The target is phosphoadenosine 5'-phosphosulfate reductase, a sulfate assimilation enzyme from Xanthomonas campestris pv. campestris. The site spans a helical surface, a neighbouring loop and strands bearing positively charged side chains.

Target sequence: MTALPATSIAAPSLDDLDALNAHLETLRADERVAWALQHGPQQAALSSSFGAQSAVTLHLLTQQRPDIPVILIDTGYLFPETYRFADALTERLSLNLQVYRPLVSRAWMEARHGRLWEQGMVGIDQYNNLRKVEPMRRALDELNVGTWFTGLRRSQSGGRAQTPIVQKRGDRYKISPIADWTDRDVWQYLQAHALPYHPLWEQGYVSIGDFHTTRRWEPGMREEDTRFFGLKRECGIHEDI

Starting minibinder, 71 residues: MKTPEELMDLFEEAESTEEAKELFKKEYRKAKKEGATEEELLDIILILKQFFLEFGMDEDFEDFIEEFKKE

A model of the two together, with the target as the first chain:
């Protein structure tokens, strides 16, 4: 019995994203990754913020494509702990790390524009464009990325199911294989594979990005955030002793 | 007019990006009717942009806002 080409006839394709997404929704994350690696346009790459839960997608992708380029955007404002976490995971998982930086240094940007993160939403938008969006676009272009994996997840609390598993953007496809994962799914994966959270997560930081924009979880945060990771609920910070 | 934090909280409570877009339209039109300045209206747009960026949906935001501005 040949591997059934008839299954390829019934298989969804990149030509019909609605049907493809409906199919991929029924699959496990590892199956979504396998599909995209086999059928997506070359080259494949994974982007990672090296944030609280980033070890999941780093492990998930490298288990199937060990040499996949891993894009890290070094904004120049990451915590020292994030840089050390990136080094540790790179060593542990033998990552093909591709670090991209803004064209202008931190100091020169501040000389030109001041402290953009203190200049309202317009300043924050300009900061994000200079430090995050431009370097990512440049990385995707220079690495000739056709299939771009991300670790993005929908919120299960409140029903924020915004991210499709596959999106087309220009000539690229963006793949979010764990889009439907809960915090419990993330925890279970990290435990099953003995993978670490970001070091600052244990100190009560729930969102880890630039040191200007990262905040610790505080009392009064929404109740929907109280599931399974009790360390991240109401007063579920790690004490900063 | 809601603060940036109140608007972000509102968008984060949406059950989908389509709901977030509808909430944005409602708040933008309400603010405009109430006499919001051009800067205040821009802030509402940029808060939605920040929300979409955090979910990696910045390109969907760009498509949406281009269509919205045509109205």
């Amino acid at each position: 019995m040949t591997a059934l080409p008839a299954t390829s006839i019934a298989a969804p394709s990149l030509d019909d994203l609605d049907a493809l997404n409906a199919h991929l929704e029924t699959l496990r994350a590892d199956e979504r990754v396998a599909w995209a690696l086999q059928h997506g346009p070359q080259q494949a790459a994974l982007s990672s913020s090296f944030g609280a839960q980033s070890a999941v997608t780093l492990h998930l992708l490298t288990q199937q494509r060990p040499d996949i380029p891993v894009i890290l955007i070094d904004t120049g404002y990451l915590f020292p702990e994030t840089y050390r976490f990136a080094d540790a995971l790179t060593e542990r998982l033998s990552l093909n790390l591709q670090v991209y930086r803004p064209l202008v240094s931190r100091a020169w940007m501040e000389a030109r524009h001041g402290r953009l993160w203190e200049q309202g939403m317009v300043g924050i938008d300009q900061y994000n464009n200079l430090r995050k969006v431009e370097p990512m676009r440049r990385a995707l272009d220079e690495l000739n990325v056709g299939t771009w994996f991300t670790g993005l997840r929908r919120s299960q609390s409140g029903g924020r199911a915004q991210t499709p598993i596959v999106q087309k953007r220009g000539d690229r496809y963006k793949i979010s294989p764990i889009a439907d994962w809960t915090d419990r799914d993330v925890w279970q994966y990290l435990q099953a594979h003995a993978l670490p959270y970001h070091p600052l997560w244990e100190q009560g930081y729930v969102s880890i990005g630039d040191f200007h924009t990262t905040r610790r979880w505080e009392p009064g945060m929404r109740e929907e955030d109280t599931r399974f990771f009790g360390l991240k609920r109401e007063c579920g910070i790690h004490e900063d002793i | 007019m809601k603060t940036p934090e109140e608007l972000m909280d509102l968008f984060e409570e949406a059950e989908s990006t389509e709901e977030a877009k509808e909430l944005f339209k409602k708040e933008y039109r309400k603010a405009k009717k109430e006499g919001a300045t051009e800067e205040e209206l821009l802030d509402i747009i940029l808060i939605l942009k920040q929300f979409f960026l955090e979910f990696g949906m910045d390109e969907d935001f760009e498509d949406f806002i281009e269509e919205f501005k045509k109205e």

Every structure and change in binding described here is computed, and none is measured.

## Design 1: Ser16 to methionine

The binder's Ser16 sits in a loop, grazing target residues Gly159 through Gln162. Would methionine in place of Ser16 hurt the binder's grip?

Yes, it is predicted to weaken binding, so the starting sequence remains the working design. The variant cannot be placed reliably on the target, leaving the cause unclear.

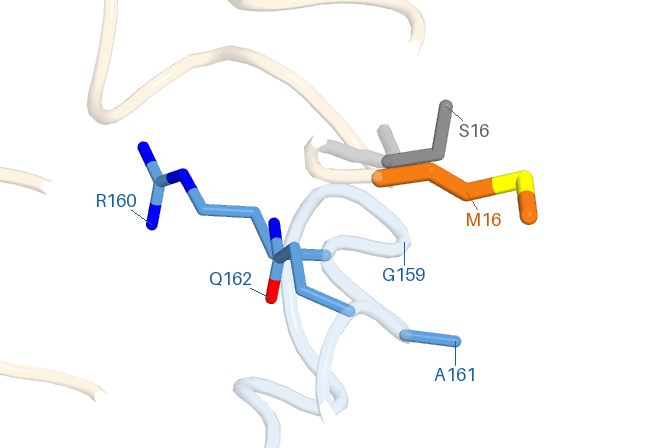
Methionine (orange) in place of Ser16 (gray), overlaid on the earlier pose, with target residues Gly159 through Gln162 in blue. Dashes in these pictures mark polar contacts in a single prediction; a bond that most other predictions lack is treated as absent in the text.

## Design 2: Ser16 to threonine

How would binding shift with threonine in place of Ser16, beside that same target loop?

It would probably stay about level, and serine is kept. The binder repositions, with Thr16 brushing target Gln162 and binder Glu15 gaining a backbone hydrogen bond to that residue. Threonine's resemblance to serine may explain why it is tolerated better than methionine.

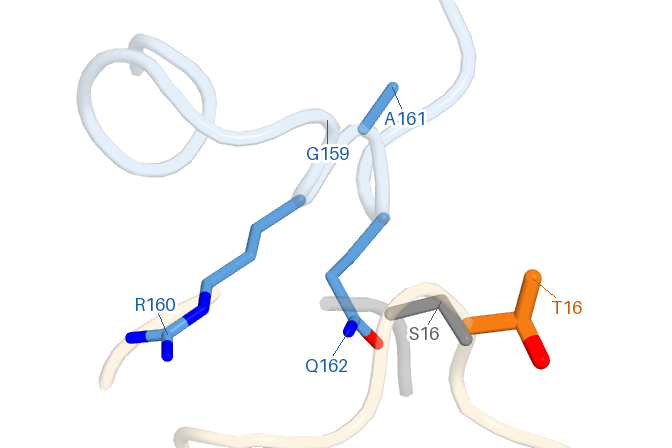
Threonine in place of Ser16, with target residues Gly159 through Gln162.

## Design 3: Asp43 to isoleucine

Asp43, in the binder's third helix, rests against target Met121. What is the expected outcome of isoleucine in place of Asp43?

Probably diminished binding, and the mutation is dropped. Although a hydrophobic side chain seems a natural partner for methionine, no dependable pose emerges to explain the loss.

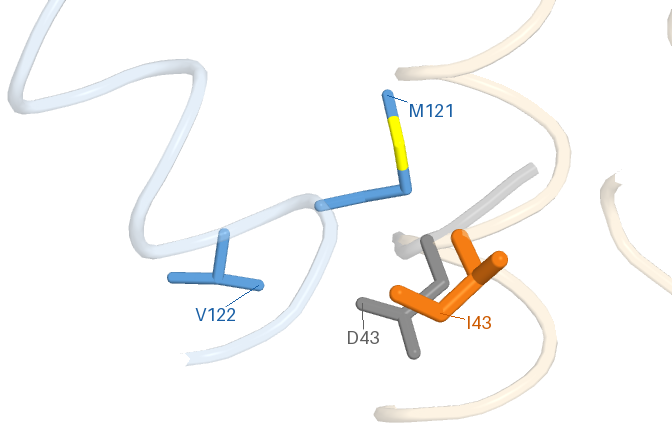
Isoleucine in place of Asp43, with target Met121 and Val122.

## Design 4: Glu5 to threonine

Glu5, in the binder's first helix, only just reaches target Arg215. Would threonine in place of Glu5 loosen the complex?

No, predicted binding holds steady, and the working design is unchanged. In a shifted pose, threonine skims target Gly230 and Leu231. Such faint contacts suggest a peripheral position.

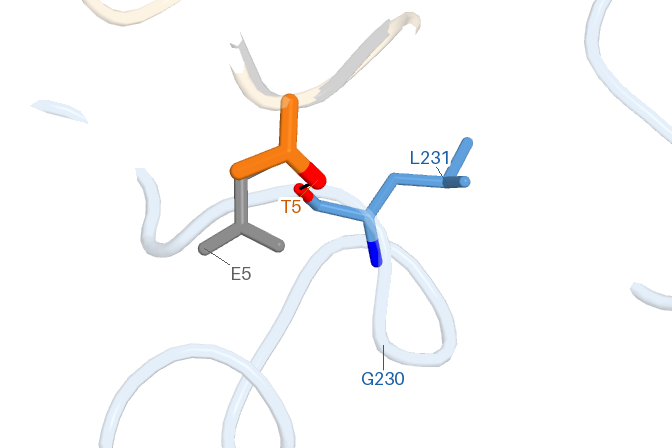
Threonine in place of Glu5, with target Gly230 and Leu231 and the earlier binder overlaid on the new pose.

## Design 5: Glu15 to valine

The binder's loop residue Glu15 lightly contacts target Gly159 through Gln162. How would binding respond to valine in place of Glu15?

Little change is predicted, so glutamate stays. The pose moves, but valine still grazes target Arg160 through Gln162, suggesting that the negative charge contributes little here.

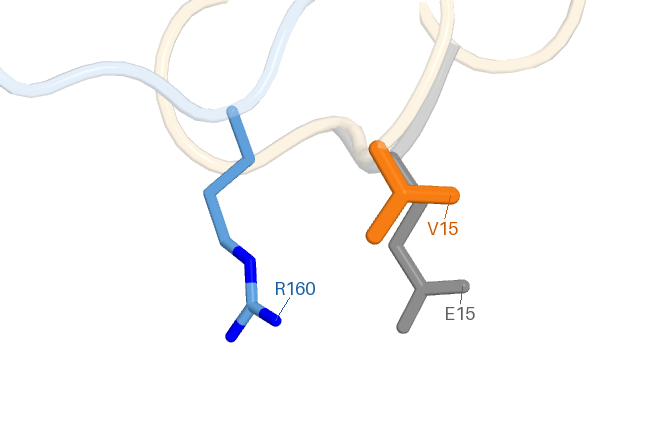
Valine in place of Glu15, with target Arg160 and the earlier binder overlaid on the new pose.

## Design 6: Asp43 to leucine

What should be expected from leucine in place of Asp43, the binder residue lying against target Met121?

Much weaker predicted binding, so aspartate is retained. Again there is no trustworthy pose to interpret. With isoleucine and leucine both faring worse, aspartate's charge or smaller size may matter.

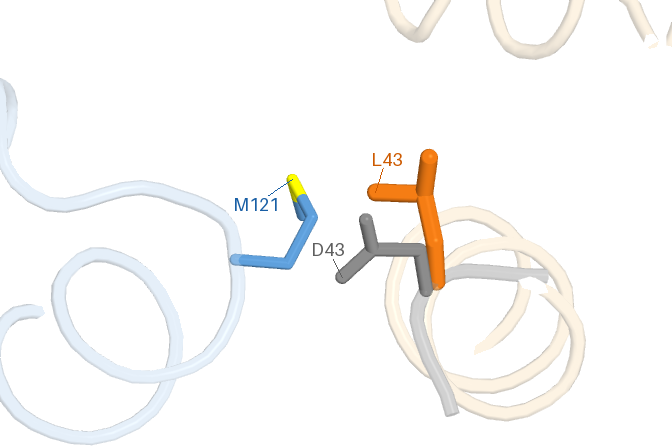
Leucine in place of Asp43, with target Met121.

## Design 7: Phe55 to isoleucine

Phe55 ends the binder's third helix and makes a backbone hydrogen bond to target Thr163. Would isoleucine in place of Phe55 hurt binding?

No, it is predicted to improve it, and Ile55 joins the working design. The hydrogen bond survives a shift in pose, and binder Glu12 gains contact with target Gly158. A smaller side chain that remains hydrophobic may let the binder settle better against this loop.

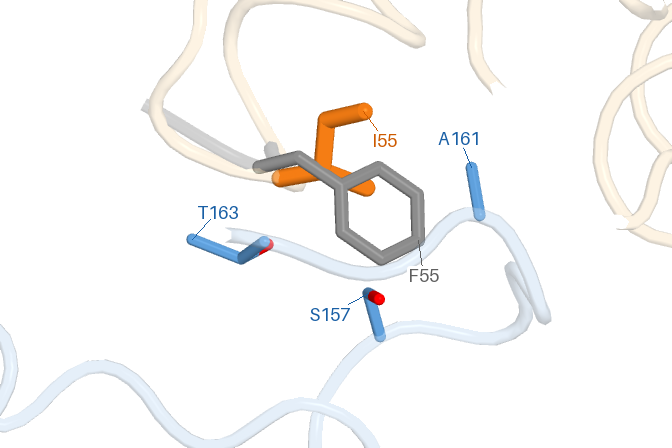
Isoleucine in place of Phe55, with target Ser157, Ala161 and Thr163 and the earlier binder overlaid on the new pose.

## Design 8: Asp58 to leucine

Asp58, in the binder's fourth helix, forms a salt bridge with target Arg169. How would binding shift with leucine in place of Asp58?

It is predicted to strengthen greatly, and Leu58 is carried forward. The binder moves, and leucine packs against target Val133. Binder Lys49 gains a hydrogen bond to target Asn129, and binder Ile55 meets target Arg160. Meanwhile, binder Glu12 loses contacts with target Gly159 and Arg160, and binder Met57 leaves target Pro164. Covering the nonpolar valine plausibly outweighs a salt bridge that must compete with water, though the wider rearrangement may contribute.

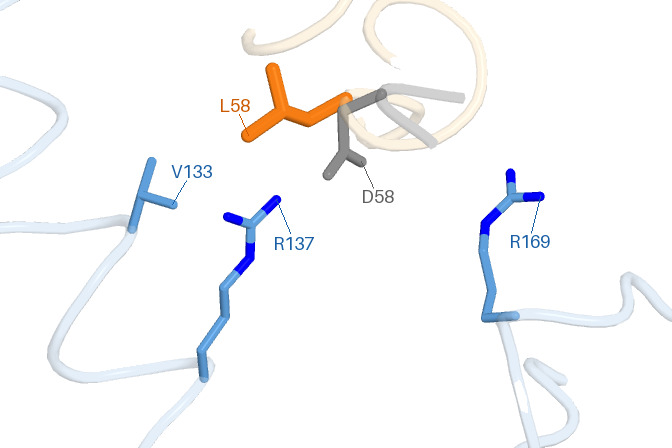
Leucine in place of Asp58, with target Val133, Arg137 and Arg169.

## Design 9: Leu46 to valine

Leu46, in the binder's third helix, nestles against target Met121, Val122 and Asp125. What is the expected effect of valine in place of Leu46?

A large loss in predicted binding, so leucine stays. Valine keeps the other contacts but no longer reaches target Val122. Its shorter side chain probably leaves a gap, and it also suits helices less well.

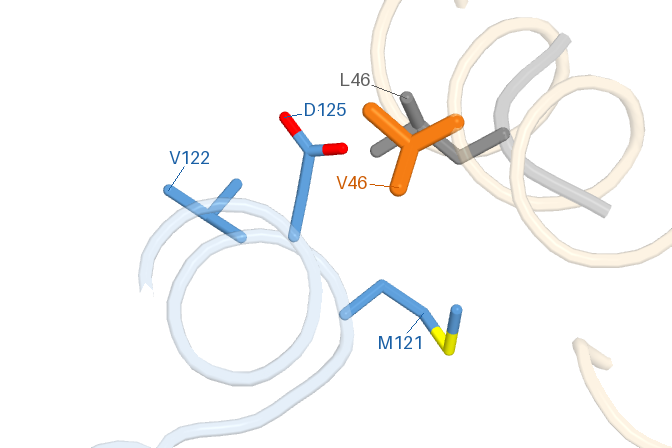
Valine in place of Leu46, with target Met121, Val122 and Asp125.

## Design 10: Glu12 to glycine

Glu12, in the binder's first helix, now forms a salt bridge with target Arg227. Would glycine in place of Glu12 weaken the binder's hold?

No, modelled binding stays about the same, and the mutation is not adopted. As the pose adjusts, glycine's backbone hydrogen bonds to the backbone of target Gly158, perhaps offsetting the lost bridge.

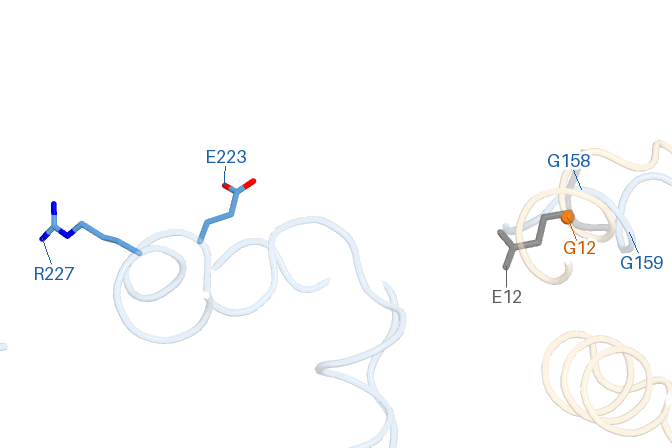
Glycine in place of Glu12, with target Gly158, Gly159, Glu223 and Arg227.

## Design 11: Phe51 to tyrosine

Phe51, in the binder's third helix, leans on target Gly159. How would binding change with tyrosine in place of Phe51?

It is expected to strengthen, and Tyr51 enters the working design. Tyrosine itself only brushes Gly159, but binder Thr17 now packs against that glycine, and binder Met57 against target Arg160 and Thr163. The added hydroxyl may therefore help indirectly, by changing how neighbours sit.

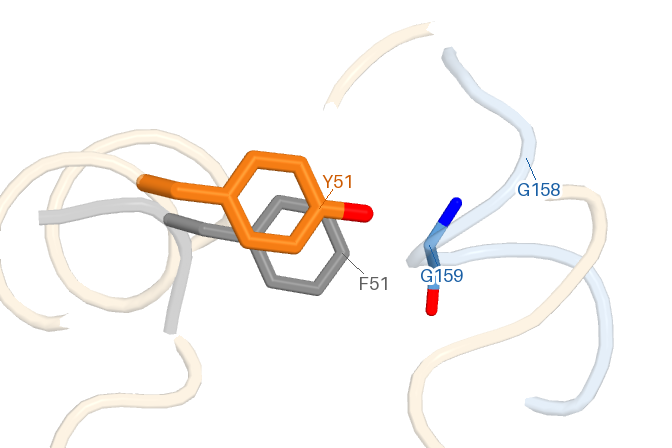
Tyrosine in place of Phe51, with target Gly158 and Gly159.

## Design 12: Leu58 to tyrosine

The binder's Leu58 lies against target Val133. What outcome is expected from tyrosine in place of Leu58?

Probably reduced binding, so leucine remains. Tyrosine still contacts Val133, and binder Met57 adds a contact with target Leu152, so the contacts alone do not explain the decline. The bulkier, more polar ring may fit less comfortably.

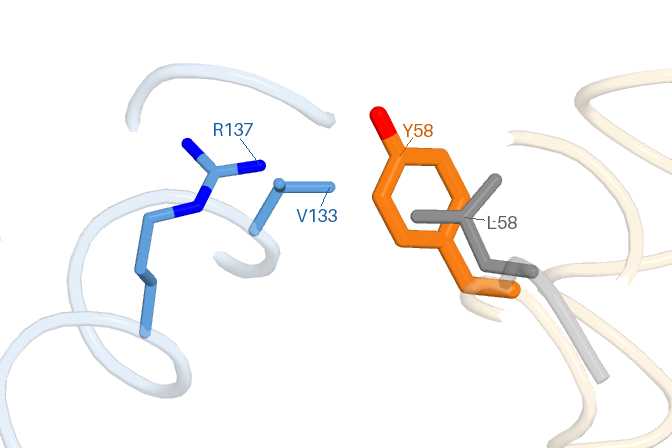
Tyrosine in place of Leu58, with target Val133 and Arg137.

## Design 13: Ile55 to aspartate

The binder's Ile55 now rests on target Gly159 and makes a backbone hydrogen bond to target Arg160. Would aspartate in place of Ile55 hurt the grip?

Yes, predicted binding falls sharply, and isoleucine is kept. In a shifted pose, aspartate trades both contacts for a hydrogen bond to target Ser157, while binder Asp60 loses its salt bridge with target Arg169. One new bond probably cannot repay those losses and the cost of drawing a charge out of water.

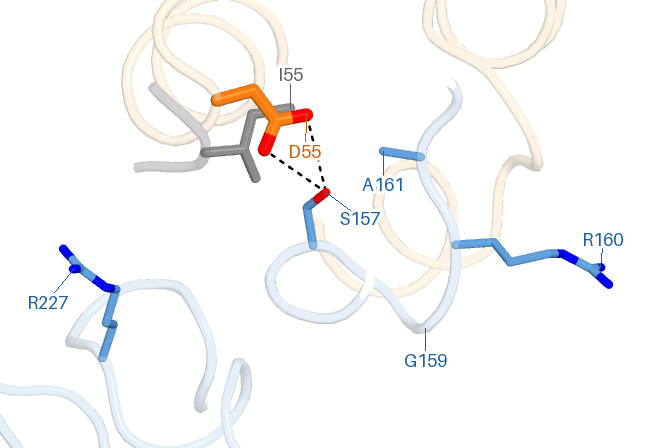
Aspartate in place of Ile55, with target Ser157, Gly159, Arg160, Ala161 and Arg227.

## Design 14: Glu15 to serine

The binder's loop residue Glu15 now skims target Gly158 and Ala161. How would binding shift with serine in place of Glu15?

No appreciable shift is predicted, and the working design stands. Serine keeps the same light contacts, while binder Glu54 gains packing and a hydrogen bond with target His238, without evident benefit. As with valine, the side chain here seems to matter little.

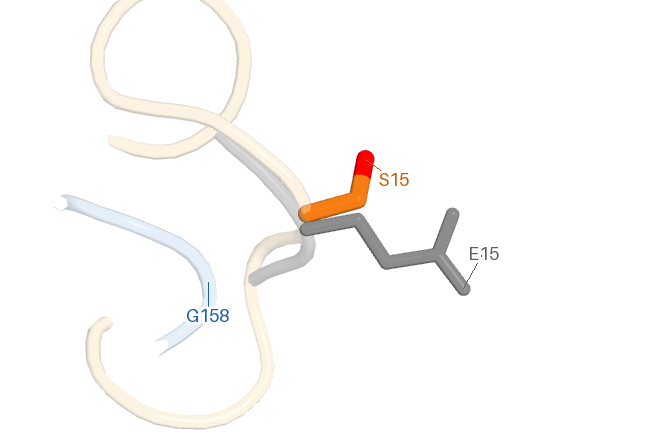
Serine in place of Glu15, with target Gly158.

## Design 15: Leu46 to methionine

What is the expected result of methionine in place of Leu46, where the binder meets target Met121, Val122 and Asp125?

Greatly diminished predicted binding, so the mutation is dropped. Methionine reaches the same residues, but binder Asp43 loses contact with target Met121. Together with the valine result, this suggests that leucine's shape matters beyond its hydrophobicity.

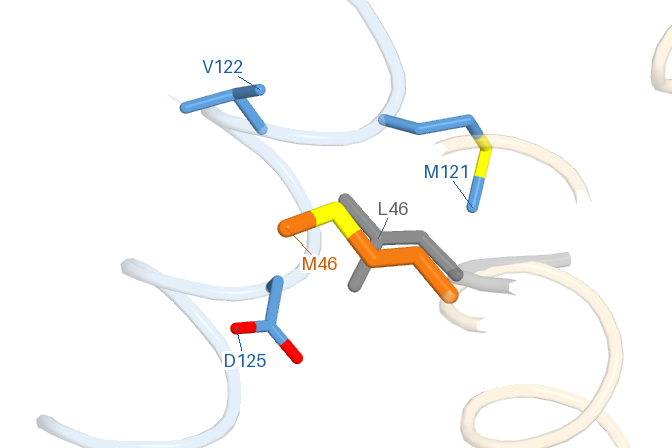
Methionine in place of Leu46, with target Met121, Val122 and Asp125.

## What the target favors

The best design carries Tyr51, Ile55 and Leu58 and is predicted to bind far better than the start.

Its sequence: MKTPEELMDLFEEAESTEEAKELFKKEYRKAKKEGATEEELLDIILILKQYFLEIGMLEDFEDFIEEFKKE

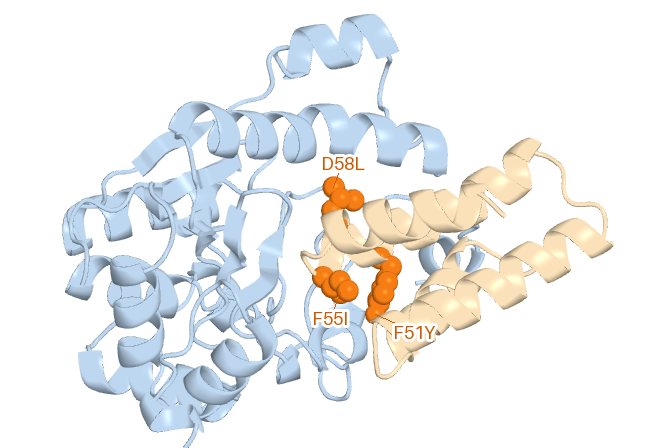
The final complex, with the target pale blue, the binder pale orange and side chains that differ from the start as orange spheres.

The binder's third and fourth helices carry most of the modelled interface. Against the target's helical surface, the predictions favor leucine at binder position 46, beside target Met121 and Val122, aspartate at 43, and leucine at 58, against target Val133. By the target's Gly159 loop, they favor tyrosine at 51 and a compact hydrophobic isoleucine at 55.

Polar contacts, not tested by mutation, complete the interface. Binder Lys49 engages target Asp125 and Asn129, binder Gln50 bonds to target Asn128, and the fourth helix's acidic residues pair with target Arg137, Arg169 and Lys174.

Binder positions 5, 12 and 15 tolerate the mutations tried. The predictions argue against methionine at 16, leucine or isoleucine at 43, valine or methionine at 46, aspartate at 55, and aspartate or tyrosine at 58.